Q: The target is a GAF domain-containing protein from Actinoplanes.

Target sequence: MRADLLRDFLPAIRTVDRLVDVARLGLDREAERPFLTDLVDRVVHRLDTPFVMIDVLLNDAQVFLAGHGPVPDFLQESGGTPLEWAFCQPLVTERAPRSVADLTADPLFHDNPLVTVGGVRAYAAAPLVSQSGHVLGGLCGLDTRPRPFSRDDLLFLQATAEEVVERLEERADRP

Starting binder: SRRERREIFRRKMSLIDDDSISDQELLAAGLYMWRELRALSDDPAAGEEAQAAAHEFTRALRARTRRR

Predicted starting complex, target first:
């Protein structure tokens, strides 16, 4: 199961065209992106999850562009995680929002260290899809308590993820 | 340097078998080592070491939580 997920995921995110998009949008560089803060805040208030993250899949890491929540010091200091811990791996192939009401019961993620040690229990996300059609990462809400997410929650995430990408694309178009 | 990366790797990898540290301490140590090795990634060997370390810590954490 885990080997099959990594087998398909890594080649999909390491294509030249996708990595060119990541670089074009400046997502491989560390930078403050205050223009994303209000979008993160909207998700916090709409989903009422203690954690909200905008994350990007680089060729070697998941990195956090923006977020909200009492992030443990070790995650704040790392600024990201190894790729094999990314919950947004299925977003790359499914290209649609998804949720998991209880990650401890999920066949893909039940033994993920963020779940088993980090205490993450619930997850909802929408893919960040560039104008060229590549999945850059995800906009997600995370909770330490199991809980369902409605279809309307996922539609909201999808619309907000589209706004995140729109702002990233607008900044990439400036000379 | 290559020597610095090897020392970081060895120190943190020894924690995998240390039953006296908690799962949270092992998680934090693994992330710290991964970040430090990744930051030195101008050397291709450092990138491979970061990925290898992340994988070994992930395996260790999974093994610990299955036993508990």
């Amino acid at each position: 199961m885990r080997a099959d997920l990594l087998r398909d995921f890594l080649p999909a995110i390491r294509t030249v065209d996708r990595l060119v998009d990541v670089a074009r949008l400046g997502l491989d560089r560390e930078a403050e992106r205050p223009f994303l803060t209000d979008l993160v805040d909207r998700v916090v208030h709409r989903l009422d999850t203690p954690f909200v993250m905008i994350d990007v899949l680089l060729n070697d890491a998941q990195v956090f562009l923006a977020g909200h929540g009492p992030v443990p010091d070790f995650l704040q200091e790392s600024g990201g995680t190894p790729l094999e811990w990314a919950f947004c791996q299925p977003l790359v192939t499914e290209r649609a929002p998804r949720s998991v009401a209880d990650l401890t019961a999920d066949p893909l993620f039940h033994d993920n260290p963020l779940v088993t040690v980090g205490g993450v229990r619930a997850y909802a996300a929408a893919p960040l899809v560039s104008q060229s059609g590549h999945v850059l990462g995800g906009l997600c809400g995370l909770d330490t308590r199991p809980r369902p997410f409605s279809r309307d929650d996922l539609l909201f995430l999808q619309a907000t993820a589209e706004e995140v990408v729109e702002r990233l694309e607008e900044r990439a178009d400036r000379p | 340097s290559r020597r610095e990366r090897r020392e970081i790797f060895r120190r943190k990898m020894s924690l995998i078998d240390d039953d006296s540290i908690s799962d949270q301490e092992l998680l934090a140590a693994g992330l710290y080592m991964w970040r430090e090795l990744r930051a030195l990634s101008d050397d291709p060997a450092a990138g491979e070491e970061a990925q290898a370390a992340a994988h070994e810590f992930t395996r260790a954490l999974r093994a610990r939580t299955r036993r508990r």

All structures and binding outcomes here are computed predictions, not measurements.

What does R38K do to the binder?

A: It is computed to be unfavorable. R38, in the binder's second helix, forms a salt bridge with the target's D60 and rests against D60 and A61. Lysine keeps the positive charge but loses the bridge and only grazes A61, which suggests that arginine's reach and broad charged tip matter.

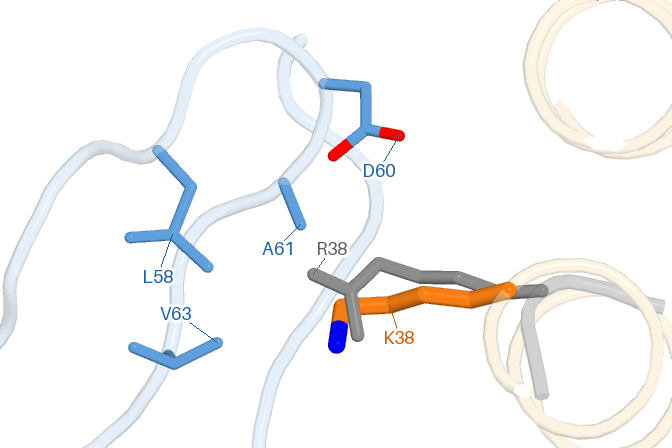
R38K near target residues D60 and A61, with the old side chain in gray, the new one in orange and the target's residues in blue. Here and below, any dashes link polar atoms that lie close in one sampled model; the description keeps to bonds found in a majority of the models.

Q: What about L31E, in the same helix?

A: This change is computed to be unfavorable. L31 nestles against the target's F74, L75 and W85, while the glutamate mutant cannot be placed on the target with confidence. Burying a charge in such an oily patch is probably costly.

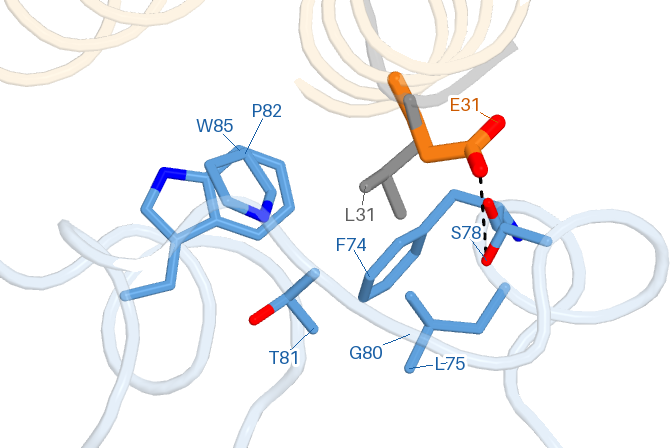
L31E with target residues F74, L75 and W85.

Q: And R38A?

A: Alanine is computed to be unfavorable. Its methyl group makes no lasting contact with the target, so both the bridge to D60 and the packing against A61 disappear.

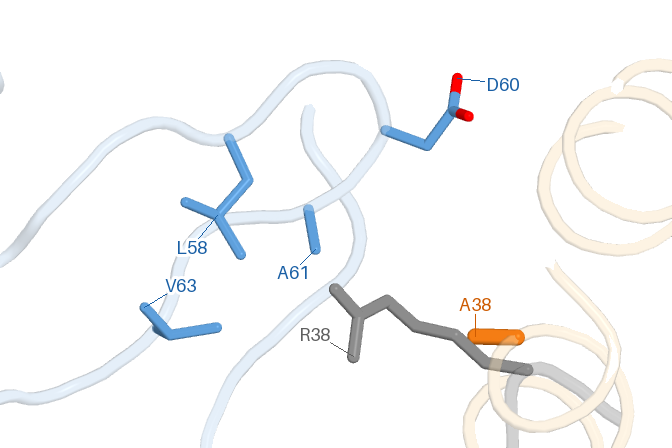
R38A with target residues D60 and A61.

Q: How does T58L fare, in the binder's third helix?

A: The mutant is computed to be unfavorable. T58 hydrogen-bonds to the target's E84 and W85 and lies against E84 and P113. Leucine touches these same residues but cannot make the hydrogen bonds, a likely reason for the setback. The binder's T65 also loses touch with target T116.

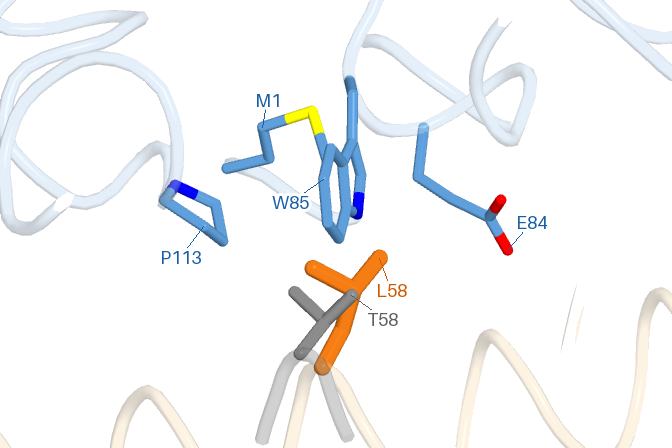
T58L with target residues E84, W85 and P113.

Q: What happens with H55N?

A: It is computed to be about neutral and is not kept. Histidine and asparagine alike only brush the target's E84, so little seems to be at stake, although the binder's L61 gains contact with target W85.

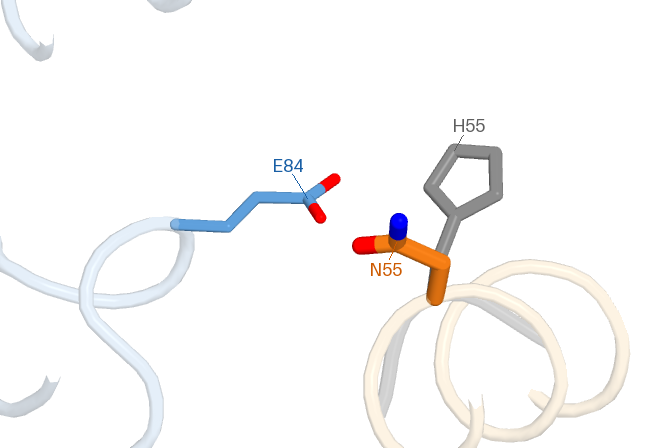
H55N with target residue E84.

Q: What about W34Y, in the second helix?

A: Tyrosine is computed to be unfavorable. W34 lies across the target's A61, G80, T81 and P82, and the smaller ring no longer reaches G80. Elsewhere, binder L31 and L61 gain contacts, but binder A28 leaves target F74 and R38 leaves A61. Tryptophan's broad face may cover these loops better.

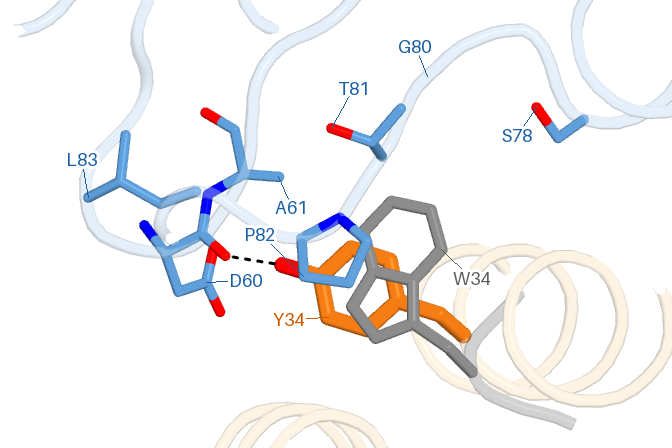
W34Y with target residues A61, G80, T81 and P82.

Q: And W34R?

A: That is computed to be unfavorable. Arginine touches the same target residues as tryptophan and adds a hydrogen bond to the backbone of S78. Binder L27, L31 and L61 gain contacts, while R38 loses target A61. The contacts alone do not explain the result, but a flexible, charged chain may be a poor substitute for a rigid ring.

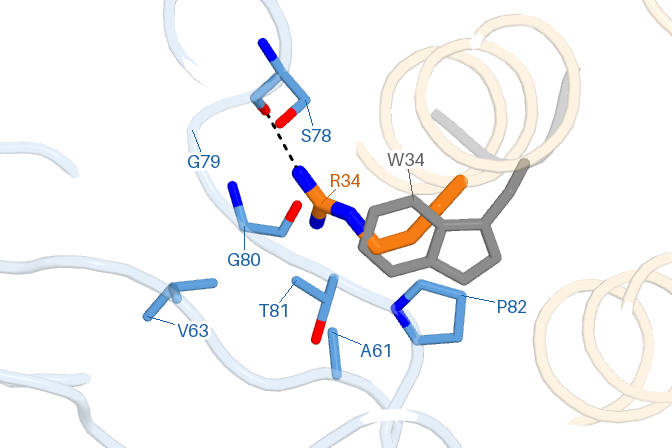
W34R with target residues A61, S78, G80, T81 and P82.

Q: How does R38I compare?

A: The change is computed to be unfavorable. Isoleucine, shorter and uncharged, only skims the target's D60 and forms no salt bridge. A new hydrogen bond from binder R35 to the backbone of target S78 apparently does not compensate.

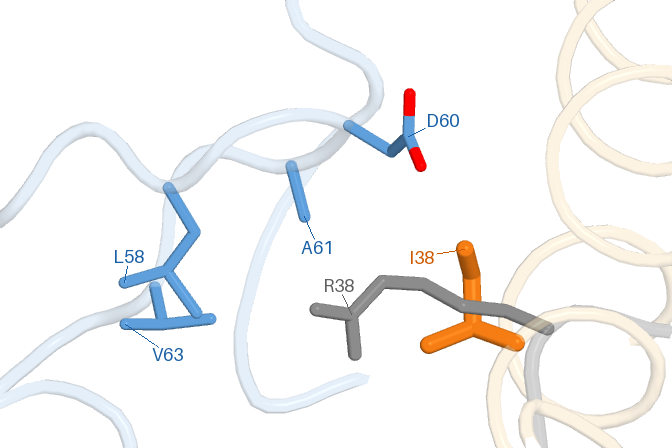
R38I with target residues D60 and A61.

Q: What does T58R do?

A: It is computed to be strongly unfavorable. Threonine fits against the target's E84, W85 and P113, whereas arginine leaves the binding arrangement uncertain. It could in principle pair with E84, but the site may be too cramped for it.

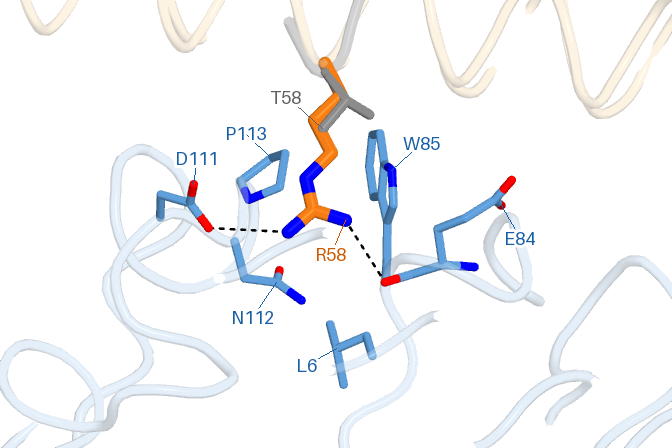
T58R with target residues E84, W85 and P113.

Q: What about W34L?

A: Leucine is computed to be unfavorable. It holds on to the target's T81 and P82 but gives up A61 and G80. Binder L27, L31 and H55 pick up contacts, while A28 loses target F74. Being hydrophobic seems insufficient here without tryptophan's breadth.

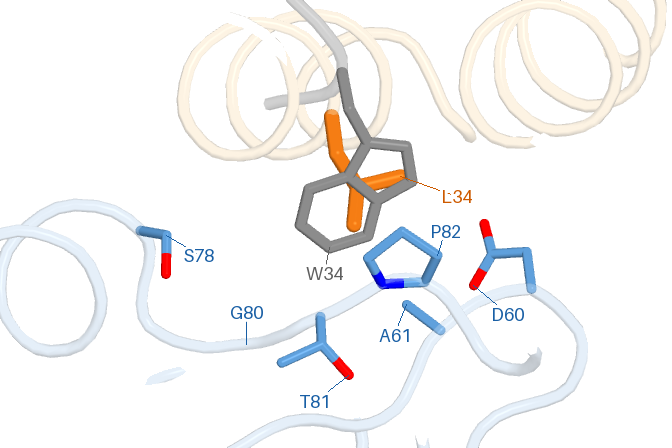
W34L with target residues A61, G80, T81 and P82.

Q: And R38E?

A: Reversing the charge is computed to be unfavorable. The salt bridge is gone, and glutamate makes only a glancing contact with the target's D60, whose negative charge would be expected to repel it.

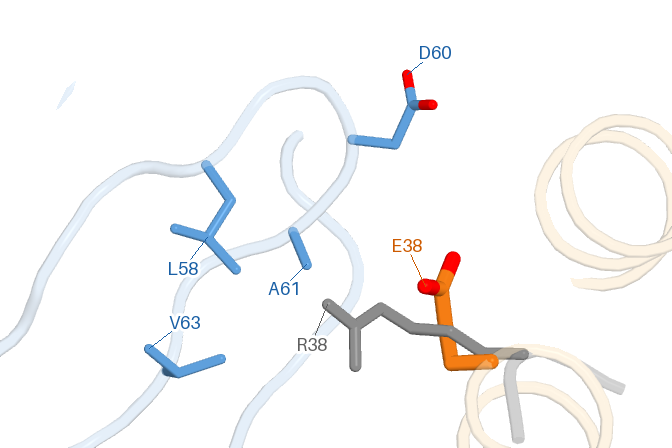
R38E with target residues D60 and A61.

Q: How does T65V fare, in the third helix?

A: It is computed to be favorable, and this mutant becomes the best design so far. Both side chains rest against the target's T116, so the contacts show no clear cause. Valine has threonine's shape with a methyl in place of the hydroxyl, which may suit a contact based on packing.

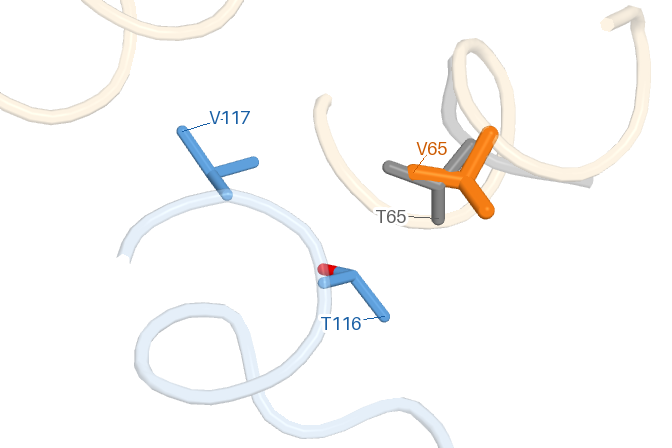
T65V with target residues T116 and V117.

Q: With T65V in place, what does R38K do?

A: Here it is computed to be strongly unfavorable. Lysine leans on the target's A61 but again misses the bridge to D60. Binder L31 gains target T81, and R35 pairs with the binder's own E30, but neither appears to replace that bridge.

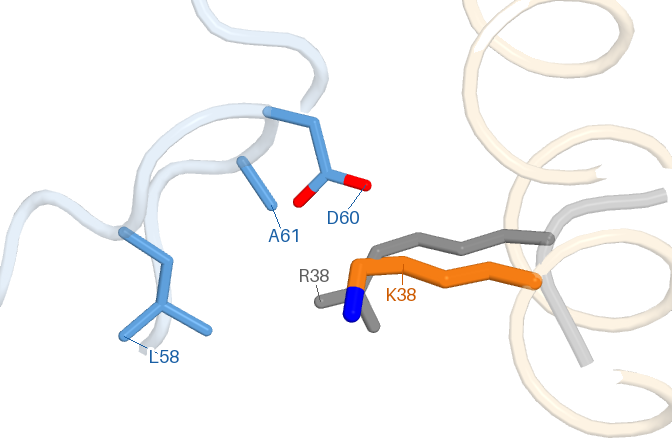
R38K with target residues D60 and A61.

Q: What about Q24E, early in the second helix?

A: The change is computed to be about neutral and is not carried forward. Glutamine and glutamate are similar in shape and both lie against the target's V117, so this contact seems indifferent to the added charge.

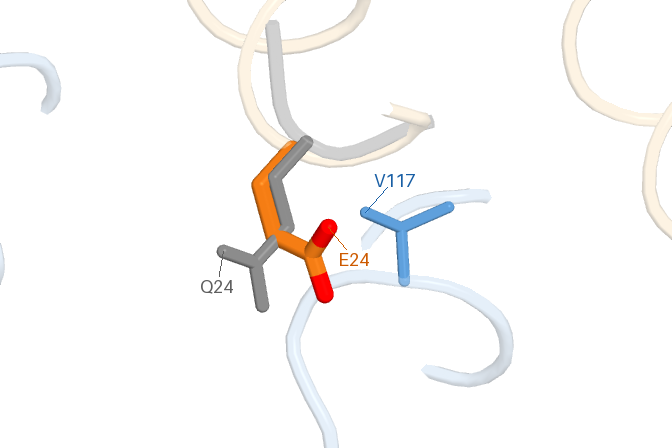
Q24E with target residue V117.

Q: And S14A, in the binder's first helix?

A: This is computed to be favorable, and it joins T65V in the best design so far. Neither serine nor alanine stays in contact with the target. Alanine favors helices more than serine does, so it may steady the binder's own fold.

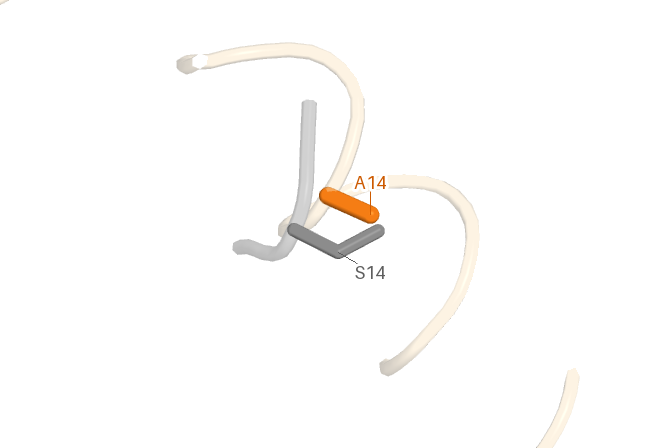
S14A, with no target residue close enough to be drawn.

Q: What happens with T58F?

A: Phenylalanine is computed to be strongly unfavorable. In the best design so far, T58 hydrogen-bonds to the target's W85 and sits against E84 and P113. With the ring there, no reliable placement emerges. Together with leucine and arginine, this points to a site suited to a small polar side chain.

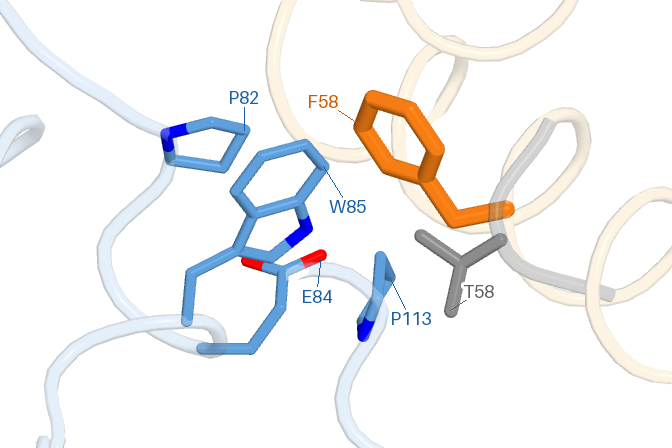
T58F with target residues E84, W85 and P113.

Q: How does W34L fare alongside T65V/S14A?

A: Again it is computed to be unfavorable. Leucine now touches the target's A61, T81 and P82 but still misses G80. Binder L31 gains target T81, and binder Q51 and T58 form hydrogen bonds with target R14 and E84, yet these apparently cannot make up for the lost ring.

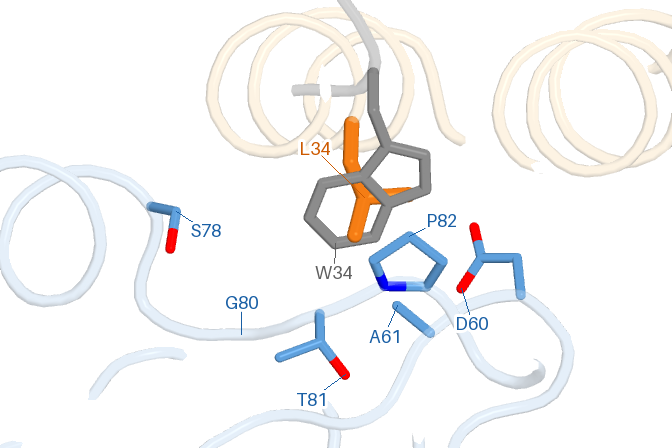
W34L with target residues A61, G80, T81 and P82.

Q: What about I21V, in the loop before the binder's second helix?

A: It is computed to be favorable and is kept. Neither side chain has a lasting contact with the target. Elsewhere, binder L31 gains target S78 and T81, and Y32 gains F74, while binder L61 and V65 lose P113 and T116. The smaller loop residue may let the helices settle differently, though the cause is uncertain.

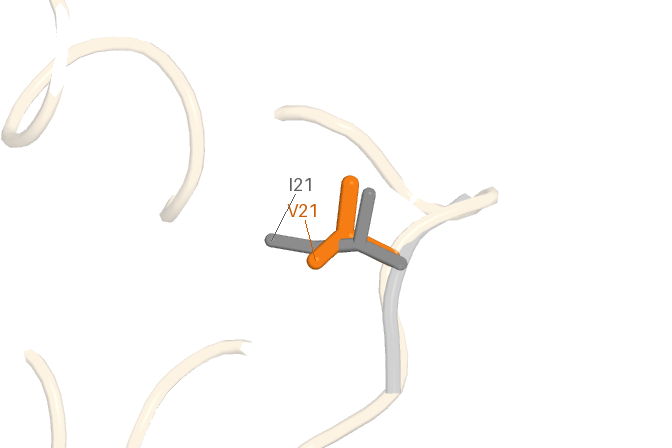
I21V, with no target residue close enough to be drawn.

Q: Which design is best overall?

A: The one carrying S14A/I21V/T65V. It is computed to be far more favorable than the starting binder, and its interface is predicted with confidence.

Final binder: SRRERREIFRRKMALIDDDSVSDQELLAAGLYMWRELRALSDDPAAGEEAQAAAHEFTRALRARVRRR

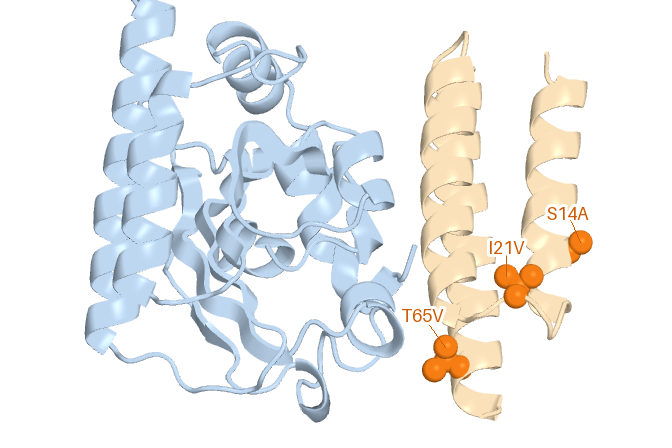
The whole final complex, with the target in pale blue, the binder in pale orange and the side chains that differ from the start as orange spheres.

Q: What does this target want from a binder?

A: The predictions favor a hydrophobic center with well-matched polar contacts around it. On the binder's second helix, L27, A28 and L31 cover the patch around the target's F74 and W85. Position 34 does best with tryptophan, spanning target A61 and G80 to P82, and position 38 with arginine, bridging to target D60.

On the third helix, position 58 favors a small hydrogen-bonding threonine beside target W85. Binder E48 also pairs with target R14, and R62 and R66 with D111, though these positions are not varied here. Binder positions 24 and 55 tolerate the polar swaps tried.

The predictions argue against a negative charge at 31, larger side chains at 58, and every replacement tried for W34 or R38, even similar ones. The computed gains come from modest changes at or beyond the edge of the interface: alanine at 14 and valine at 21 and 65.